# Side-chain changes in a minibinder for the Pseudomonas aeruginosa lipase secretion chaperone

The target is the lipase secretion chaperone of Pseudomonas aeruginosa, which helps its partner lipase fold. The sequence used may represent only one domain. The site is a helical surface where hydrophobic side chains lie among charged and polar ones.

Target sequence: RQREAAVNALRARIFSNEAPVAFFADEETYNQFTLERLAIRQDGKLSAEEKAAAIDRLRASLPEDQQESVLPQLQSELQQQTAVLQAAGAGPEAIRQMRQQLVGAEATTRLEQLDRQRSAWKGRLDDYFAEKSRIEGNTGLSEADRRAAVERLAEERFSEQERLRLGALEQMRQAEQR

Starting binder, 63 residues: MDFDDLSPENQKKAIKLALRYYRDGEPPNFSDIEKIFGDDNIFEYFEIIVELRDFFEDVFGKR

A model of the two together, with the target as the first chain:
Amino acid sequence: RQREAAVNALRARIFSNEAPVAFFADEETYNQFTLERLAIRQDGKLSAEEKAAAIDRLRASLPEDQQESVLPQLQSELQQQTAVLQAAGAGPEAIRQMRQQLVGAEATTRLEQLDRQRSAWKGRLDDYFAEKSRIEGNTGLSEADRRAAVERLAEERFSEQERLRLGALEQMRQAEQR
Amino acid sequence: MDFDDLSPENQKKAIKLALRYYRDGEPPNFSDIEKIFGDDNIFEYFEIIVELRDFFEDVFGKR
Repeated sequence: RQREAAVNALRARIFSNEAPVAFFADEETYNQFTLERLAIRQDGKLSAEEKAAAIDRLRASLPEDQQESVLPQLQSELQQQTAVLQAAGAGPEAIRQMRQQLVGAEATTRLEQLDRQRSAWKGRLDDYFAEKSRIEGNTGLSEADRRAAVERLAEERFSEQERLRLGALEQMRQAEQR
Repeated sequence: MDFDDLSPENQKKAIKLALRYYRDGEPPNFSDIEKIFGDDNIFEYFEIIVELRDFFEDVFGKR
């Protein structure tokens, strides 16, 4: 029954004429959000700053259930447009302008903060694994001393919560580097 | 492995788990990830779901 419900939900997404009412409401909400956003973008009476603020207000005006309805397509659209810009060699300003047109200035600022946090985390991880490799290659230390030094390094560089995440991100980085 | 490497079916499943996490504040447990995606790459799926939920918080704010 649960498997059949999941299959029916997938079929409804593929064949829109058979979609459940809740599924249609999600698409209608995203379409309405998109139409209002495009109307703001095309308004020749608004400056770029006024357009970004109007998109902020539009985004902030959505009730929580409607926010959940638009989030998957916003994520997909932002990711797709970011990939296109990066493939074209565009820099951070082009990505910033694109984000502002989709979600407004305030959400874009928060997304940029997340980008910086992820970049800093990657750098900290790279530095940690480089130093870990140096310790593990130090034949002047016993194996027990090498393990203790690596443990001390991790405690020095990362909070307890960050150490819980370390393995998953390292595994993703190793897969990308192969 | 990142979100873009996932099949469209698995992208949809990851988004659903990330929306549940965003809505309820409870991260998915590894047993649920294993049931949904299989026993390969469980940590990668967990991190993808966390990153999606972080994105949702940045767009609409914390719940």

All structures and binding changes described here come from computer prediction, with no laboratory measurement. Each step mutates the best design so far and is compared with it. The starting binder has no reliably predicted position on the target.

## The binder's first and third helices

Step 1 introduces Glu44Leu and Phe60Leu in the third helix, and predicted binding weakens. One mutation removes a charge and the other an aromatic ring. Neither parent nor variant docks convincingly, so no contact explains the decline.

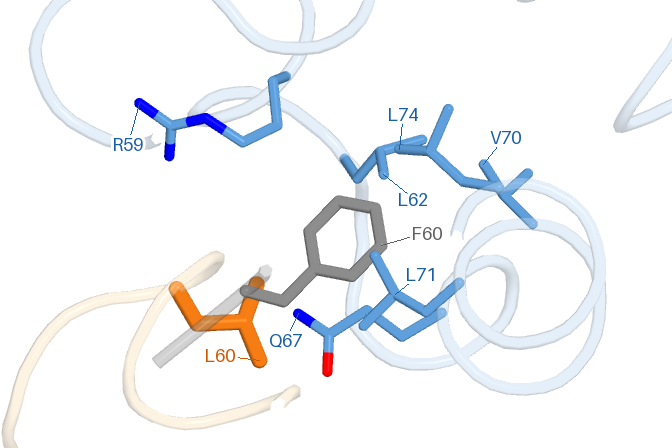
Phe60Leu with target Arg59, Leu62, Gln67 and Leu71, showing the old side chain in gray, the new one in orange and target residues in blue. Each close-up shows one of several predicted models, with close polar atoms joined by dashes; the description keeps to bonds found in a majority of the models.

In step 2, Arg23Lys in the first helix, together with Phe60Leu, should lower affinity in silico. Lysine keeps the positive charge but offers fewer hydrogen-bond donors. The binder's placement remains uncertain.

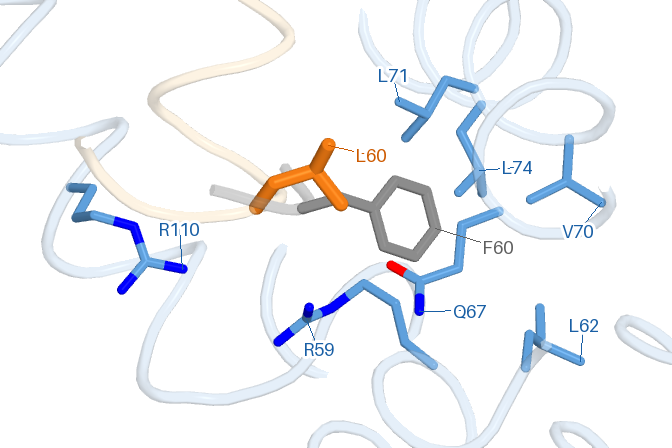
Phe60Leu with target Arg59, Gln67, Leu71 and Arg110.

For step 3, Glu51Val and Val59Ala, the prediction is worse binding. Both shorten side chains in the third helix, but without a dependable complex the cause is unknown.

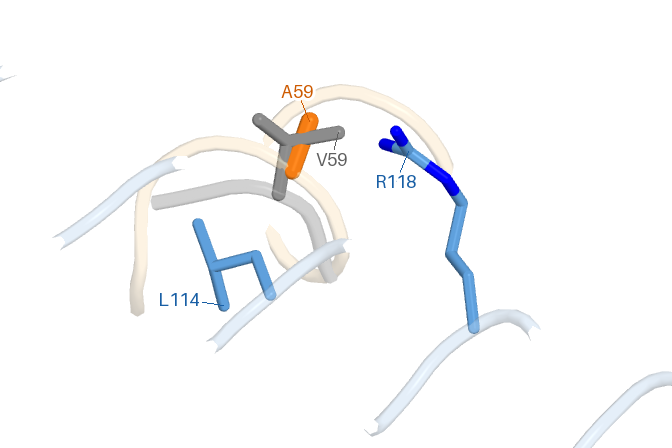
Val59Ala with target Leu114 and Arg118, the old binder superimposed on the new pose.

Under Lys12His and Phe43Thr in step 4, computed affinity hardly moves. The first helix gives up a full charge and the third a large ring, with no clear binding mode before or after.

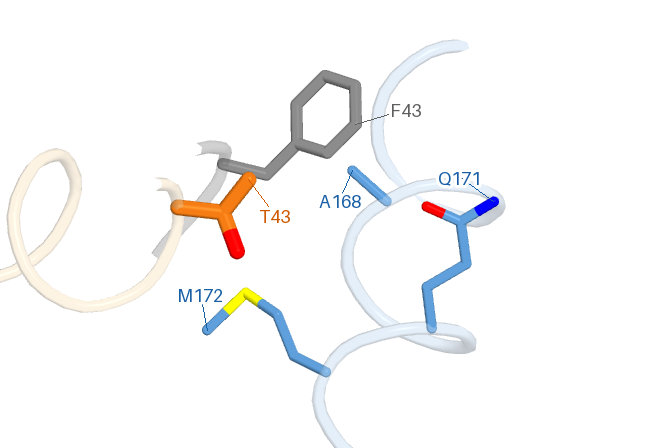
Phe43Thr with target Ala168, Gln171 and Met172.

Step 5 combines Glu44Ala with Phe60Leu, and modelled binding weakens. Alanine, like leucine, neutralizes binder position 44, and again no interface is defined. The shared Phe60Leu may contribute, but it has not been tested alone.

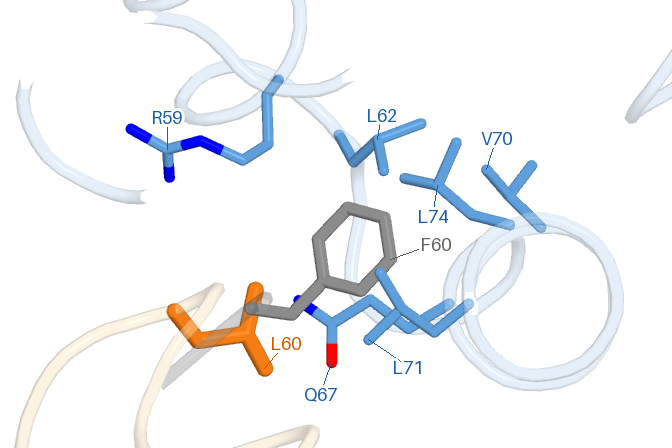
Phe60Leu with target Arg59, Leu62, Val70 and Leu71.

In step 6, Glu51Met and Phe56Leu are expected to lower affinity. Both place flexible, nonpolar side chains on the third helix, and the docking stays too uncertain to interpret.

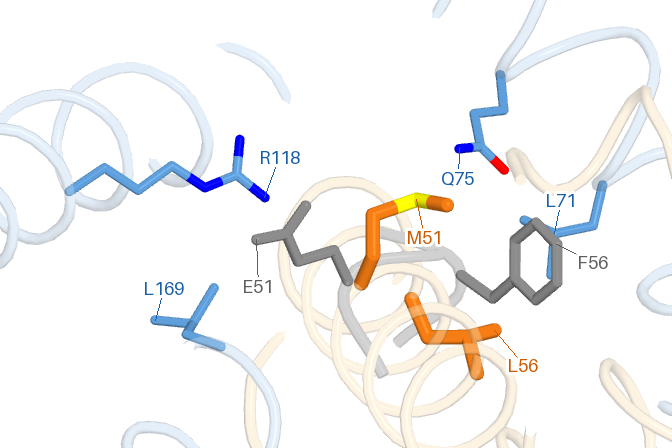
Glu51Met and Phe56Leu with target Leu71, Gln75, Arg118 and Leu169.

For step 7, Glu44Val and Phe60Asp, the forecast is little change. A negative charge effectively moves toward the end of the third helix. With the binder still unplaced, this says little about whether an interface would tolerate aspartate there.

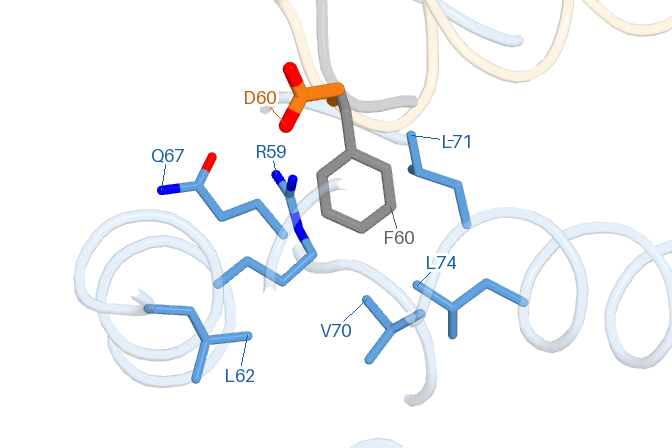
Phe60Asp with target Arg59, Leu62, Leu71 and Leu74.

Under Lys12Gln and Leu19Trp in step 8, predicted affinity falls. The first helix loses a charge and gains a bulky ring, and no trustworthy contacts are available to explain the result.

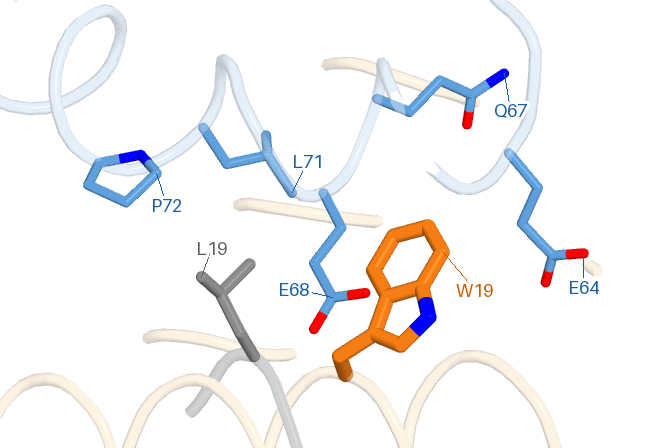
Leu19Trp with target Glu64, Gln67, Glu68, Leu71 and Pro72.

Step 9 places Ile15Met and Arg23Met in the first helix, and computed binding weakens. Methionine replaces a branched side chain and a charged one, without settling the binder's position. The starting sequence remains the best design so far.

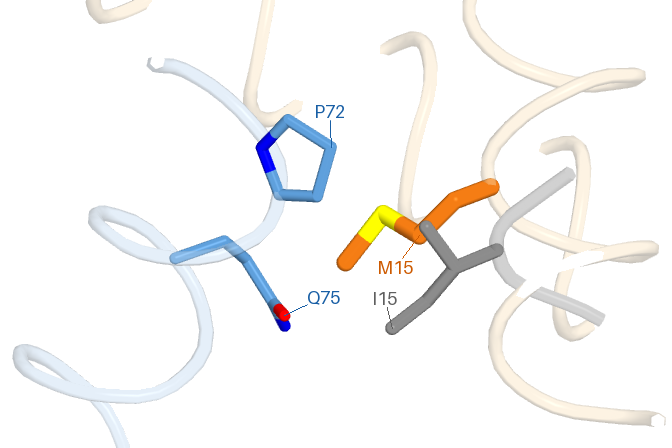
Ile15Met with target Pro72 and Gln75.

## The binder's terminal loops and neighboring helices

In step 10, Asp58His and Arg63Tyr should raise affinity greatly in silico. A defined pose now appears. Binder His58, late in the third helix, packs against target Arg110 and Leu114, with a backbone hydrogen bond to Arg110. Binder Tyr63, in the C-terminal loop, rests against target Glu64 and hydrogen-bonds to it.

Histidine plausibly suits the leucine and the arginine's aliphatic stem better than a short, charged aspartate does, while tyrosine offers both a packing surface and a hydroxyl. Their separate contributions are unknown, and both mutations are carried forward.

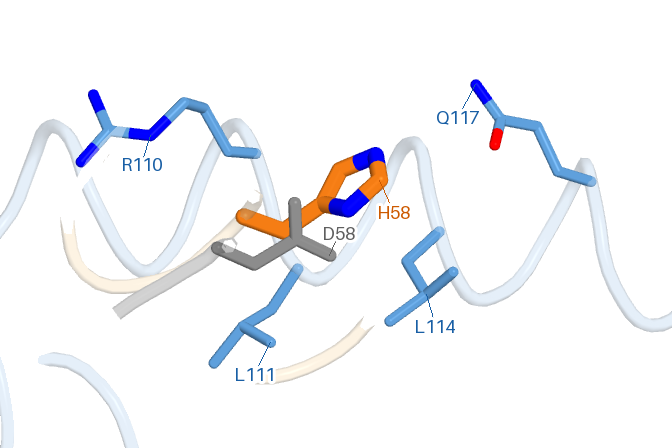
Asp58His with target Arg110, Leu111, Leu114 and Gln117.

For step 11, Asp4His and Glu44Met, predicted binding is about the same. In the binder's N-terminal loop, Asp4 only grazes target Gln75 and Gln79, whereas His4 packs against Ser76 and Gln79 and hydrogen-bonds to the latter. Binder residue 44 lies against target Met172 as either glutamate or methionine. The extra loop contacts bring no evident benefit, and neither mutation is kept.

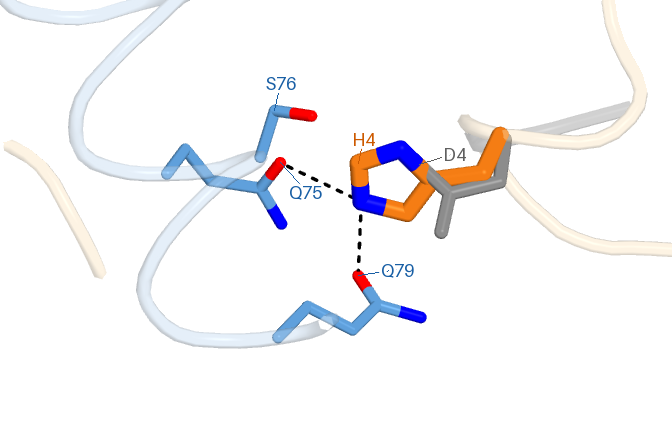
Asp4His with target Gln75, Ser76 and Gln79.

Under Glu47Tyr and Phe56Leu in step 12, modelled affinity scarcely shifts. Binder Glu47, in the third helix, packs against target Arg165 and Leu169 and forms a salt bridge with Arg165. Tyr47 instead hydrogen-bonds to that arginine's backbone and covers target Ala168, Leu169 and Met172. Binder Leu56 retains the phenylalanine's contact with target Leu71.

Elsewhere, binder Phe3, Pro27 and Val59 gain packing, while Leu52 and Phe60 lose some and Glu51 loses its backbone hydrogen bond to target Arg118. These changes may offset one another, and the pair is not retained.

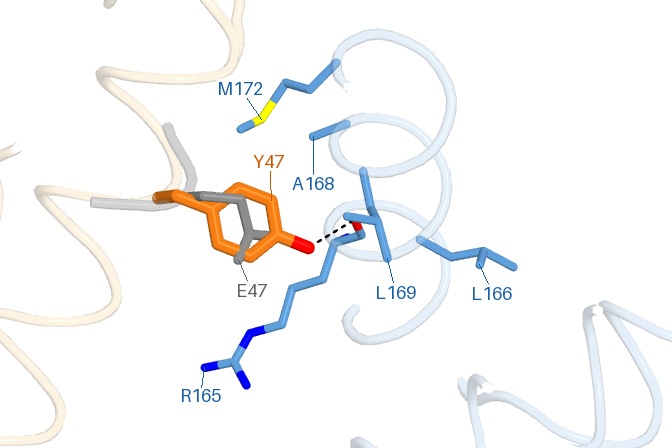
Glu47Tyr with target Arg165, Ala168, Leu169 and Met172.

Step 13 introduces Lys16Phe and Glu44Ala, and predicted binding weakens. Binder residue 16 makes no persistent target contact in either form. Ala44 only brushes target Met172, against which the longer glutamate packs, and binder Tyr63 loses its hold on target Glu64. Either loss could contribute, although the local contacts do not explain the change at Tyr63.

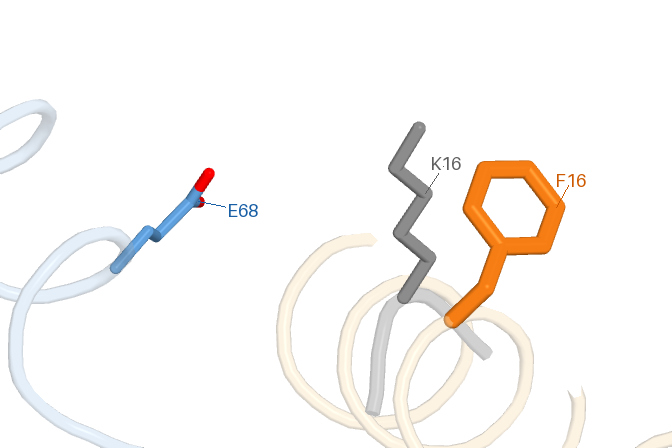
Lys16Phe with target Glu68.

## Around the binder's aromatic side chains

In step 14, Phe46Val and His58Tyr are expected to lower affinity. Binder Phe46 packs against target Leu164, but valine makes no lasting contact. Binder Tyr58 keeps the histidine's interactions and adds packing on target Gln113 and a hydrogen bond to Gln117. Binder Asp4, Arg23 and Asp54 also gain contacts, including a salt bridge from Asp54 to target Arg118. The lost hydrophobic packing may outweigh these additions, though the tyrosine could itself be unfavorable.

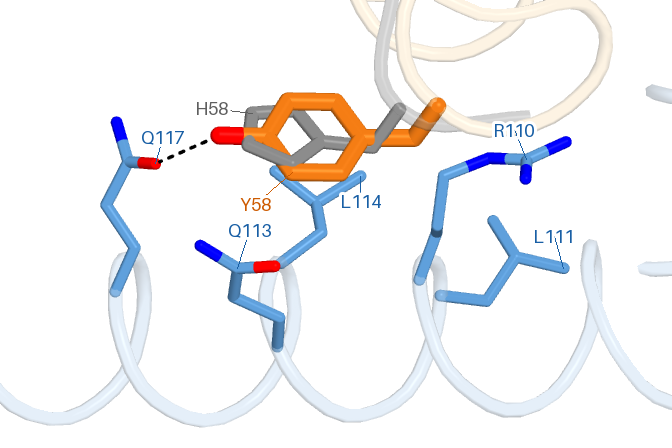
His58Tyr with target Arg110, Gln113, Leu114 and Gln117.

For step 15, Asp4Thr and Arg23His, the prediction is essentially no change. Binder Thr4 skims target Ser76 and Gln79, remaining as peripheral as the aspartate. Binder His23 lightly touches target Glu64, whereas Arg23 has no stable partner. Binder Tyr63 loses its packing on Glu64 but keeps the hydrogen bond, suggesting that this packing is dispensable. The mutations are not adopted.

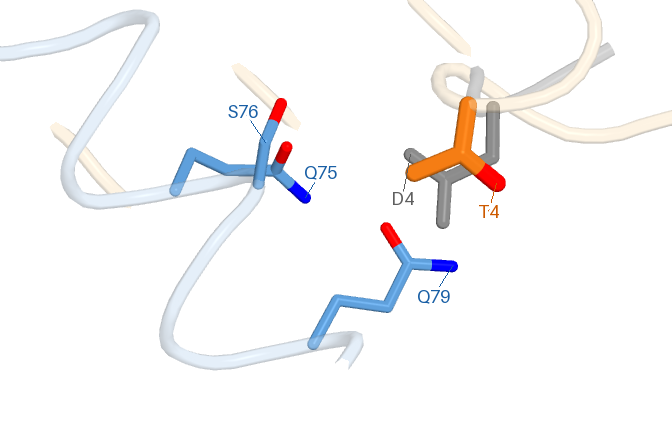
Asp4Thr with target Gln75, Ser76 and Gln79.

Under Phe43Asp and His58Tyr in step 16, computed affinity declines. Binder Phe43 spans target Ala168, Gln171 and Met172, while aspartate reaches only Ala168 and brings a charge to a largely nonpolar patch. Binder Tyr58 again adds target Gln113 and Gln117 to its contacts. As in step 14, it accompanies the loss of a phenylalanine, so its own effect is unresolved.

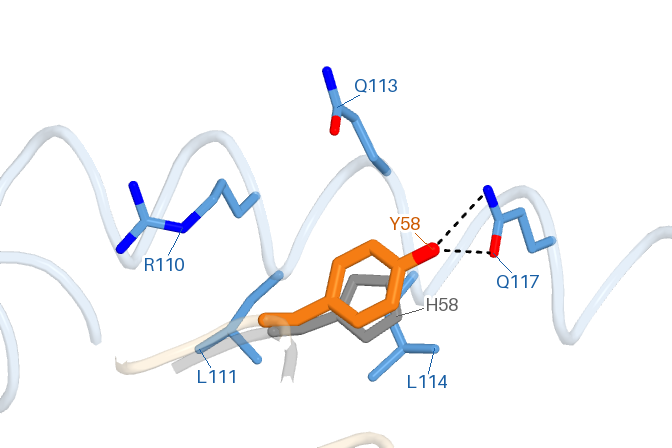
His58Tyr with target Arg110, Leu111, Gln113 and Gln117.

Step 17 combines Glu47Tyr with Phe60Leu, and predicted binding improves greatly. Binder Tyr47 gives up the glutamate's salt bridge to target Arg165 and its contact with Leu169. It hydrogen-bonds to target Trp121 and packs against Arg165 and Met172. Binder Phe60 contacts target Arg59, Leu62, Gln67 and Leu71, whereas Leu60 retains only Leu71.

The binder's first helix also engages: Lys12 forms a salt bridge with target Asp26, and Ile15 and Lys16 pack against target Glu68. Binder Leu52 loses contact with target Gln75. The smaller leucine may let the helices settle differently, giving the tyrosine a better fit. Both mutations have appeared in other pairings without predicted benefit, so the gain probably depends on context and cannot be assigned to either alone. Both are kept.

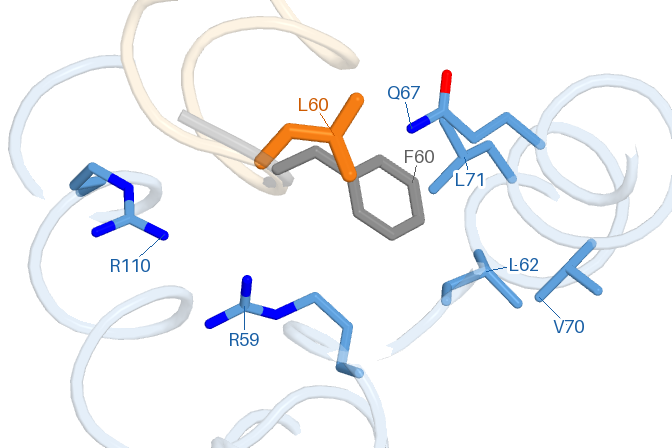
Phe60Leu with target Arg59, Gln67, Leu71 and Arg110.

## The interface as a whole

The best design overall carries Glu47Tyr, Asp58His, Phe60Leu and Arg63Tyr. It has a confidently modelled interface and is predicted to bind far better than the starting sequence.

Final sequence: MDFDDLSPENQKKAIKLALRYYRDGEPPNFSDIEKIFGDDNIFEYFYIIVELRDFFEHVLGKY

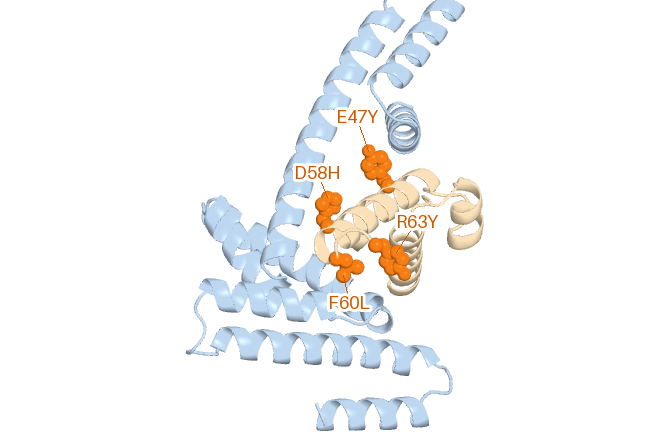
The final complex, with the target in pale blue, the binder in pale orange and side chains that differ from the start as orange spheres.

The predictions favor a third helix that presents aromatic and aliphatic side chains along the target. Binder Phe43, Phe46 and Tyr47 cover the patch around target Leu164, Arg165, Ala168 and Met172, with the tyrosine also hydrogen-bonding to Trp121. Binder Phe55, Phe56, Val59 and Leu60 together meet target Leu71, Leu78 and Leu111. Rings capable of hydrogen bonding appear suitable at binder positions 58 and 63, with histidine beside target Arg110, Leu114 and Gln117, and tyrosine beside Glu64.

Complementary polar groups complete the modelled interface. Binder Lys12 pairs with target Asp26, binder Asp54 with target Arg165, and binder Arg23 hydrogen-bonds to target Glu64 and Gln67.

The predictions argue against small or charged replacements for binder Phe43 and Phe46, and against trimming position 44 to alanine, although all this evidence comes from paired mutations. They show no advantage in designs with added contacts at binder position 4 or with tyrosine at 58. They favor keeping the hydrophobic face intact and Tyr47 and Leu60 together, on a binder that already carries His58 and Tyr63.